Reading a minibinder interface, edit by edit

The surface our binder covers is built mostly from helices, with a few loops and a little strand, and it mixes aliphatic and aromatic side chains with polar and charged ones. It belongs to a pyridine nucleotide-disulphide oxidoreductase family protein from Clostridiaceae, and the sequence may be just one domain of that protein.

Target: MIKEKVLDLANHISNKKRGSKNEIKATDPEYMILELVVTNEMAEVALCMEIRKKVTAKEIAPLCGKALEETTKRLLELAEAGVCFVNQVDGIDIFWYDTWVPGIMEMMVNNKKNVKKYPQIARAFEAYGRVR

The binder is a three-helix minibinder of 64 residues.

Starting design: SDDEAERIVRLLFREMVRMLREFPPGSPEARRTIRLFRRVLRKLKEKYPNVDPEIYRQMEEALQ

This is the structural model for those sequences.
Amino acid sequence: MIKEKVLDLANHISNKKRGSKNEIKATDPEYMILELVVTNEMAEVALCMEIRKKVTAKEIAPLCGKALEETTKRLLELAEAGVCFVNQVDGIDIFWYDTWVPGIMEMMVNNKKNVKKYPQIARAFEAYGRVR
Amino acid sequence: SDDEAERIVRLLFREMVRMLREFPPGSPEARRTIRLFRRVLRKLKEKYPNVDPEIYRQMEEALQ
């Protein structure tokens, strides 16, 4: 069964729309990753956020039409899952996400220097290809 | 099918490696990516228990 709000989220954080020519489909890795770690309830909150826009739970709750307590819970779940970043400023949690889906990341990140400069990235790549 | 399950797991492993390459080690972005894929790996093992366990061991090693 497709998690419809999670599929919406996969498109949203990829800066795409369902129904468009370049939509993210349920067979794409962007959805497959999110579906494993995000519920529709979490996605409903994340859909009220915008890419790279830092927000508090207080700001997002009215946009989602949800109580502050529920909104806070979902944002913390999203951060714990690694979908959102969180940072605390003056005792207040600030949430945001960025594009991290592979297609968009490839277009935005073109710097081969990270592979050479940070050998653990190369080791992760080698471990993927290793046969035991 | 088992062949399709293995294809999906290998696809997501490839995407994990690509995402890890994007950011400096120890950056907030790299730490988020590792946190995400540790959860993804746990869920994949639950969903596809019959996939070759060596693939899962390699994913775990990459997340160290």

Every structure and outcome here is a computed prediction, and none has been checked by experiment. Each step makes an edit to the best design so far and is compared with that design.

Step 1. Q: Binder Glu22, in helix 1, rests against the target's Met105. Would Glu22 to Ala be expected to tighten or loosen the grip on the target? A: Tighten it, by prediction. Ala22 makes no lasting contact itself. Binder Arg21 gains target Tyr128, while binder Phe13, Val17 and Pro25 lose target Tyr128, Phe125 and Gln120, respectively. These shifts do not readily explain the gain, but it may help to remove a charge from beside a greasy methionine, and alanine suits a helix. The edit is carried forward.

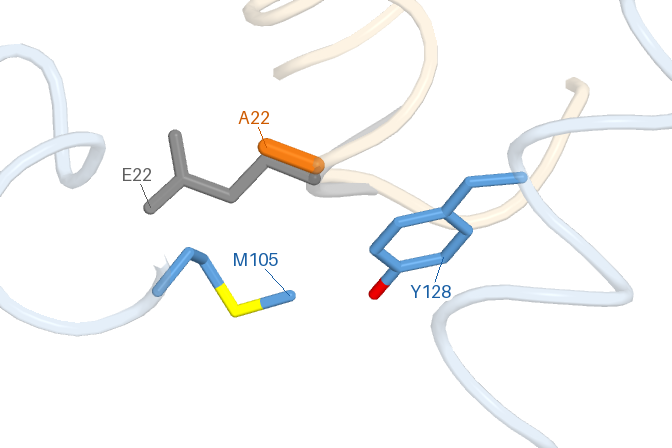
Glu22 to Ala with target Met105 and Tyr128, the old binder overlaid on the new pose; in the close-ups the old side chain is gray, the new one orange and target residues blue. The close-ups each come from a single predicted structure, whose polar contacts are dashed; only those that persist from model to model count as bonds in the text.

Step 2. Q: Binder Arg21, in helix 1, now lies against the target's Tyr128. Is predicted binding enhanced by Arg21 to Glu? A: No, it is essentially unaltered. Glu21 hydrogen-bonds to target Asn111 and also meets Phe125. The new partners may make up for the old one, so even a charge reversal is tolerated. We keep Arg21.

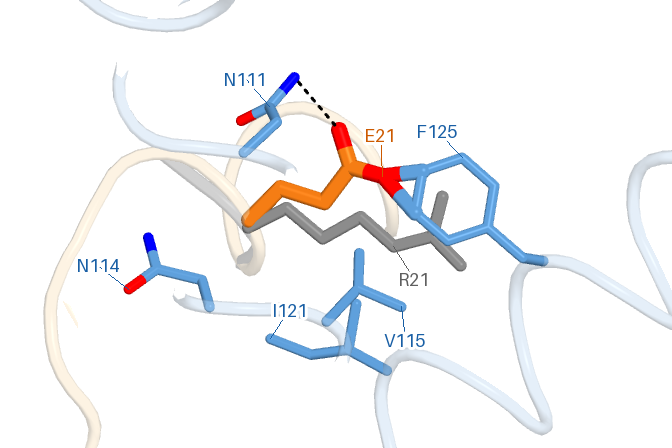
Arg21 to Glu, the old binder overlaid on the new pose, with target Asn111, Asn114, Val115, Ile121 and Phe125.

Step 3. Q: Binder Lys43, in helix 2, leans on the target's Leu36. Does Lys43 to Leu weaken or strengthen the modelled association? A: It weakens it greatly. Leu43 still touches target Leu36, so the local contact does not explain the drop. Elsewhere, binder Leu36 gains target Val37, and binder Glu15 meets target Ile33 but also comes close to target Glu30. Repulsion between those glutamates may contribute. Lys43 stays.

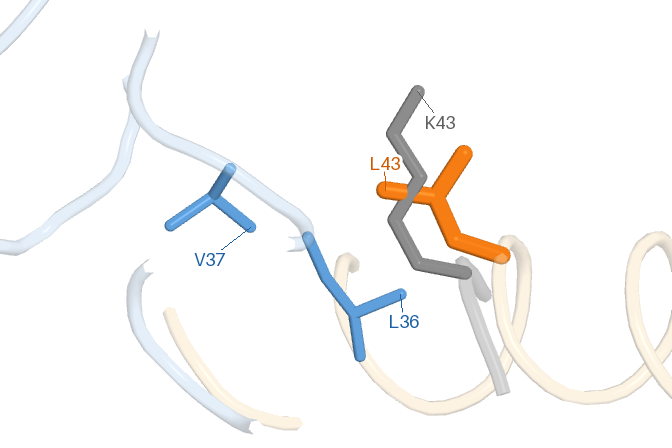
Lys43 to Leu, with target Leu36 and Val37.

Step 4. Q: Binder Arg39, in helix 2, touches the target's Val37 and Ala81 and forms a salt bridge with its Glu80. State whether Arg39 to Asn is predicted to be favourable or unfavourable for binding. A: Favourable. Asn39 hydrogen-bonds to the backbone of target Glu80 and Ala81. Binder Arg10 gains a hydrogen bond to the backbone of target Val131, and binder Phe13 settles against target Ala127 and Tyr128. Binder Arg21 leaves target Tyr128, and binder Arg35 loses its bond to the backbone of target Ala79. A short amide reaching the main chain probably seats the binder better than a long, flexible salt bridge. The best design so far now carries Ala22 and Asn39.

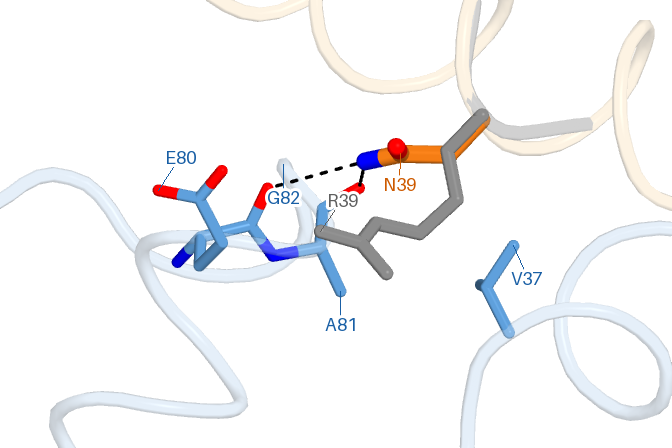
Arg39 to Asn, the old binder overlaid on the new pose, with target Val37, Glu80, Ala81 and Gly82.

Step 5. Q: Binder Ile55, in helix 3, touches the target's Val131. Is Ile55 to Leu a neutral change as far as computed binding goes? A: Yes, neutral. Leu55 keeps that contact, presumably because either isomer offers enough hydrocarbon. Binder Glu61 gains a salt bridge with target Arg130, while binder Gln58 lets go of target Ala127 and its hydrogen bond to Arg130, and binder Val17 loses target Phe125. We retain Ile55.

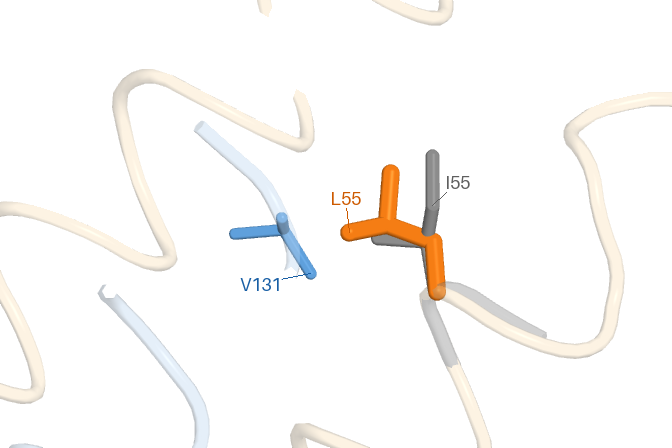
Ile55 to Leu, with target Val131.

Step 6. Q: Binder Leu36, in helix 2, sits against the target's Ile33, Gly82 and Trp100. Would Leu36 to Ile tighten or loosen the predicted grip? A: Loosen it, and by a lot. Ile36 keeps target Gly82 and Trp100 but misses Ile33. In helix 1, binder Val17 loses target Ala124 and Phe125, and binder Arg21 also loses Phe125. Isoleucine branches closer to the backbone than leucine, which probably spoils a close fit and unsettles the neighbouring helix. Leu36 remains.

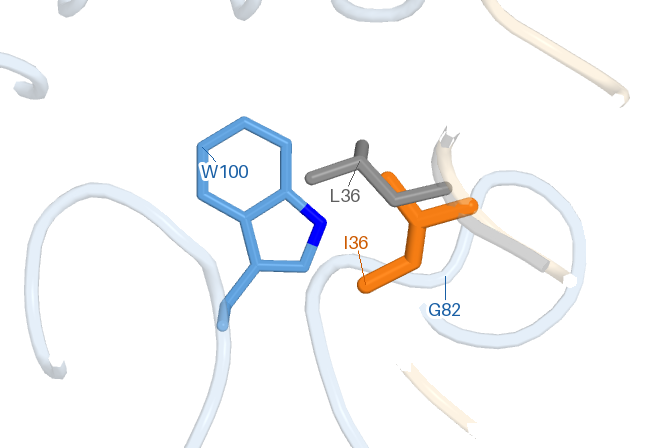
Leu36 to Ile, the old binder overlaid on the new pose, with target Gly82 and Trp100.

Step 7. Q: Binder Val17, in helix 1, contacts the target's Ala124, Phe125 and Tyr128. Is modelled binding enhanced by Val17 to Lys? A: No, it stays about the same. Lys17 finds no consistent partner, and the binder shifts on the target. Binder Arg10 loses its bond to target Val131, and binder Phe13 loses target Ala127 and Tyr128. The contacts do not explain why this costs so little, though the altered pose may compensate. We keep Val17.

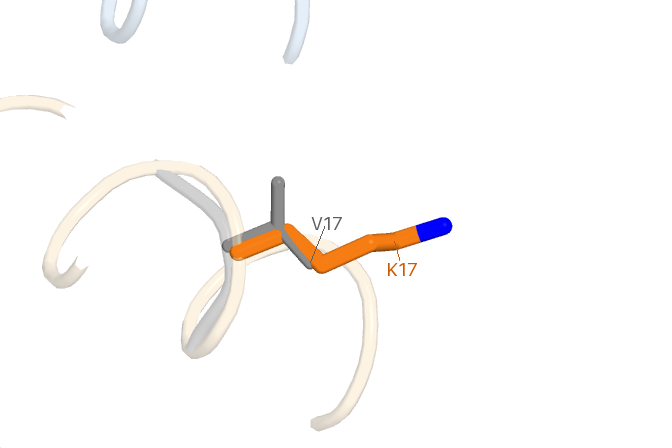
Val17 to Lys, the old binder overlaid on the new pose, with no target residue near enough to draw.

Step 8. Q: Binder Arg10, in helix 1, hydrogen-bonds to the backbone of the target's Val131 and lies along its Arg132. Does Arg10 to His weaken or strengthen the predicted association? A: It does neither. His10 rests against target Val131 without the hydrogen bond, and binder Arg21 picks up target Ile121. The bond seems to be replaceable by simple packing. Arg10 stays.

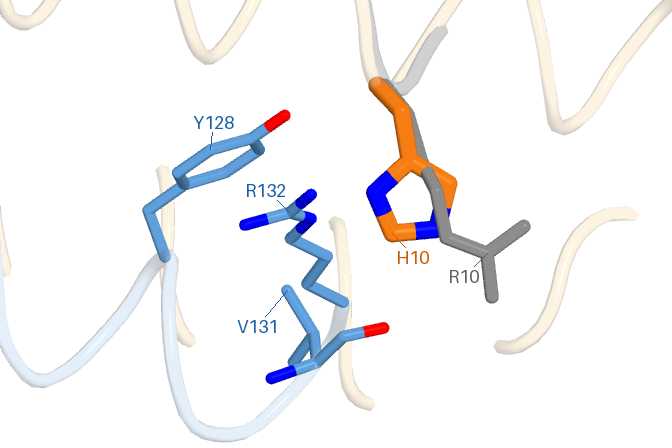
Arg10 to His, with target Tyr128, Val131 and Arg132.

Step 9. Q: Binder Leu20, in helix 1, only grazes the target's Ile121 and Ala124. State whether Leu20 to Phe is expected to be favourable or unfavourable for binding. A: Unfavourable. Phe20 makes no stable contact with the target, and binder Arg21, Pro25 and Phe37 lose target Asn111, Gln120 and Ile33, respectively. The larger ring probably disturbs how the binder's helices sit instead of filling a gap. We retain Leu20.

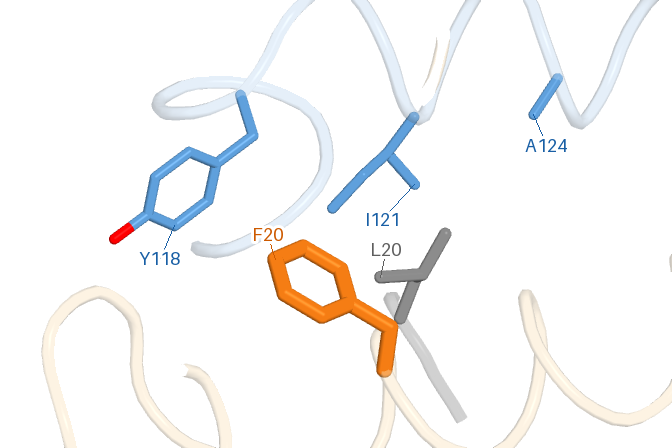
Leu20 to Phe, with target Tyr118, Ile121 and Ala124.

Step 10. Q: Binder Leu12, in helix 1, nestles against the target's Pro29, Met32 and Ile33. Is Leu12 to Asn a neutral change for predicted binding? A: No, it's detrimental. Asn12 merely brushes target Met32, Ile33 and Leu36. Binder Leu11 and Glu15 gain target Met32 and Ile33, respectively, while binder Arg21 loses target Phe125. A small polar amide is probably a poor match for a hydrophobic patch that leucine fits well. Leu12 remains.

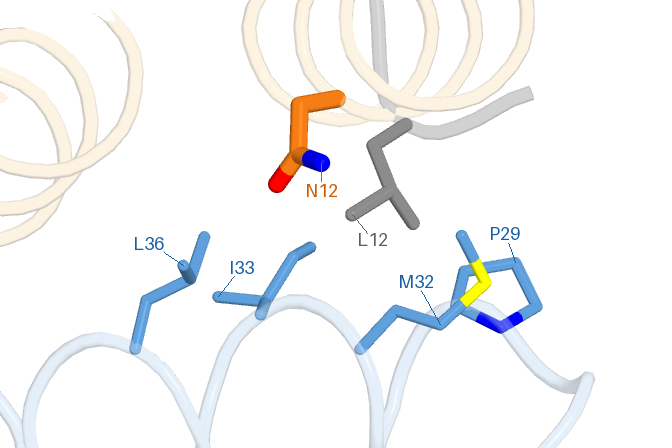
Leu12 to Asn, with target Pro29, Met32, Ile33 and Leu36.

Step 11. Q: Binder Arg32, in helix 2, lies over the target's Gly82 and Phe85. Would Arg32 to Gln tighten or loosen the grip in the model? A: Neither, likely. Gln32 keeps both contacts and adds a hydrogen bond to the backbone of target Gly82, while binder Glu29 loses target Phe85. A long polar side chain seems to serve here with or without a charge. We keep Arg32.

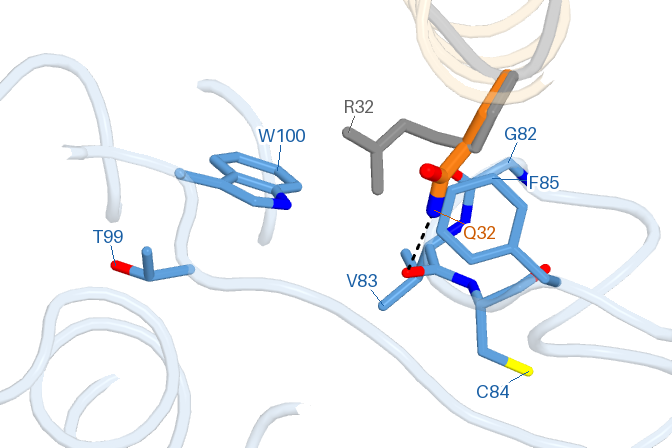
Arg32 to Gln, with target Gly82, Val83, Cys84, Phe85, Thr99 and Trp100.

Step 12. Q: Binder Met19, in helix 1, presses against the target's Trp100 and Val101. Is computed binding enhanced by Met19 to Phe? A: No, it is sharply diminished. Phe19 keeps those partners and also reaches target Glu30 and Ile33, but the binder moves. Binder Arg10 loses its bond to target Val131, and binder Leu12 and Phe13 lose target Ile33 and Ala127, respectively. The rigid ring probably levers helix 1 out of place where flexible methionine can adapt. Met19 stays.

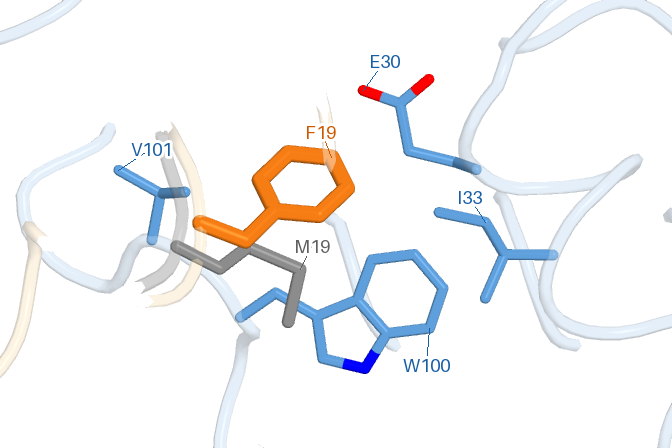
Met19 to Phe, with target Glu30, Ile33, Trp100 and Val101.

Step 13. Q: Return to binder Leu12 and its contacts with the target's Pro29, Met32 and Ile33. Does Leu12 to Trp weaken or strengthen the predicted association? A: It weakens it severely. The variant cannot be placed reliably on the target, so we cannot trust any new contacts. Tryptophan may simply be too bulky. Taken with the asparagine result, this suggests that the patch needs both hydrophobicity and moderate size. We retain Leu12.

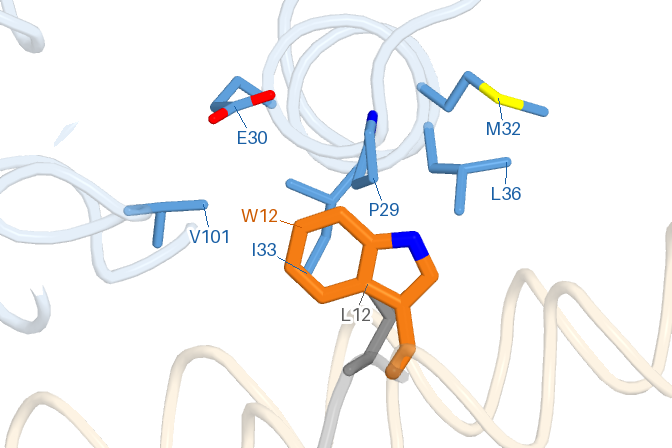
Leu12 to Trp, with target Pro29, Glu30, Met32, Ile33, Leu36 and Val101.

Step 14. Q: Binder Arg14, in helix 1, rests on the target's Tyr128. State whether Arg14 to Lys is favourable or unfavourable for modelled binding. A: Neither; it looks neutral. Lys14 touches the same tyrosine, and either long, positive side chain can presumably lie along the ring. Arg14 remains.

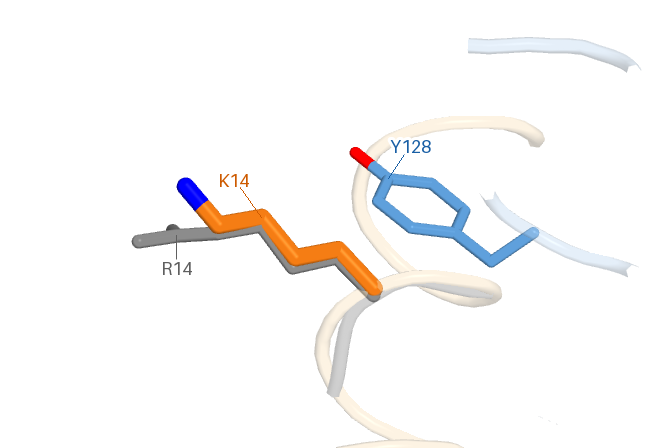
Arg14 to Lys, with target Tyr128.

Step 15. Q: Binder Gln58, in helix 3, contacts the target's Ala127, Arg130 and Val131, with a hydrogen bond to Arg130. Is Gln58 to Glu expected to be neutral for binding? A: Yes, neutral. Glu58 just skims target Ala127 and forms no salt bridge with Arg130. Since the lost contacts cost little, they probably add little. We keep Gln58.

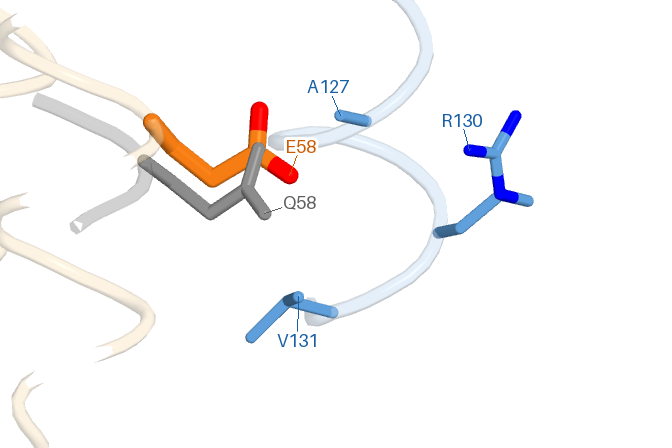
Gln58 to Glu, with target Ala127, Arg130 and Val131.

Step 16. Q: Binder Pro24, in the loop after helix 1, touches the target's Tyr118. Would Pro24 to Val tighten or loosen the computed grip? A: Probably neither. Val24 holds on to the tyrosine, though binder Pro25 loses target Gln120. A small nonpolar side chain appears sufficient, even without proline's rigidity. Pro24 stays.

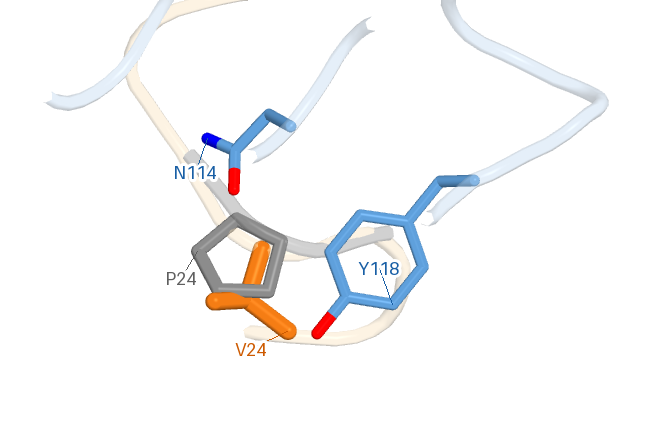
Pro24 to Val, with target Asn114 and Tyr118.

Step 17. Q: Binder Phe23, in the same loop, meets the target's Pro102. Is predicted binding enhanced by Phe23 to Tyr? A: No, it is much as before. Tyr23 leaves target Pro102 and makes only glancing contact with Asn114 and Ile121, which suggests that the proline contact is dispensable. We retain Phe23.

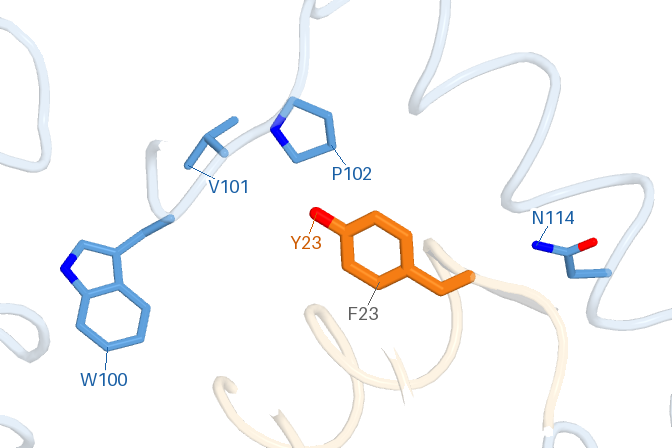
Phe23 to Tyr, with target Trp100, Val101, Pro102 and Asn114.

The best design overall carries Glu22 to Ala and Arg39 to Asn. It is predicted to bind far better than the starting design, and its interface is modelled with confidence.

Final design: SDDEAERIVRLLFREMVRMLRAFPPGSPEARRTIRLFRNVLRKLKEKYPNVDPEIYRQMEEALQ

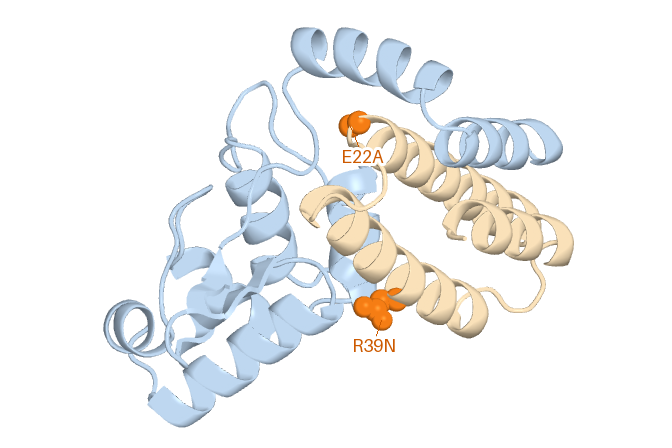
The whole final complex, with the target pale blue, the binder pale orange and the side chains that differ from the start as orange spheres.

So what does this target want? The predictions favour a closely fitted hydrophobic centre: binder Leu12 against target Pro29, Met32 and Ile33, binder Met19 against target Trp100 and Val101, and binder Leu36 against target Ile33, Gly82 and Trp100. Around it, they favour a short amide at binder position 39 to hydrogen-bond with the backbone of target Glu80 and Ala81, a small uncharged residue at 22, and lysine over leucine at 43.

Binder positions 10, 14, 17, 21, 23, 24, 32, 55 and 58, many of them facing the target's stretch from Tyr118 to Arg132, each tolerate the substitution tried without a predicted gain. What the predictions disfavour is aromatic bulk at binder positions 12, 19 and 20, a small polar residue at 12, and isoleucine's early branching at 36.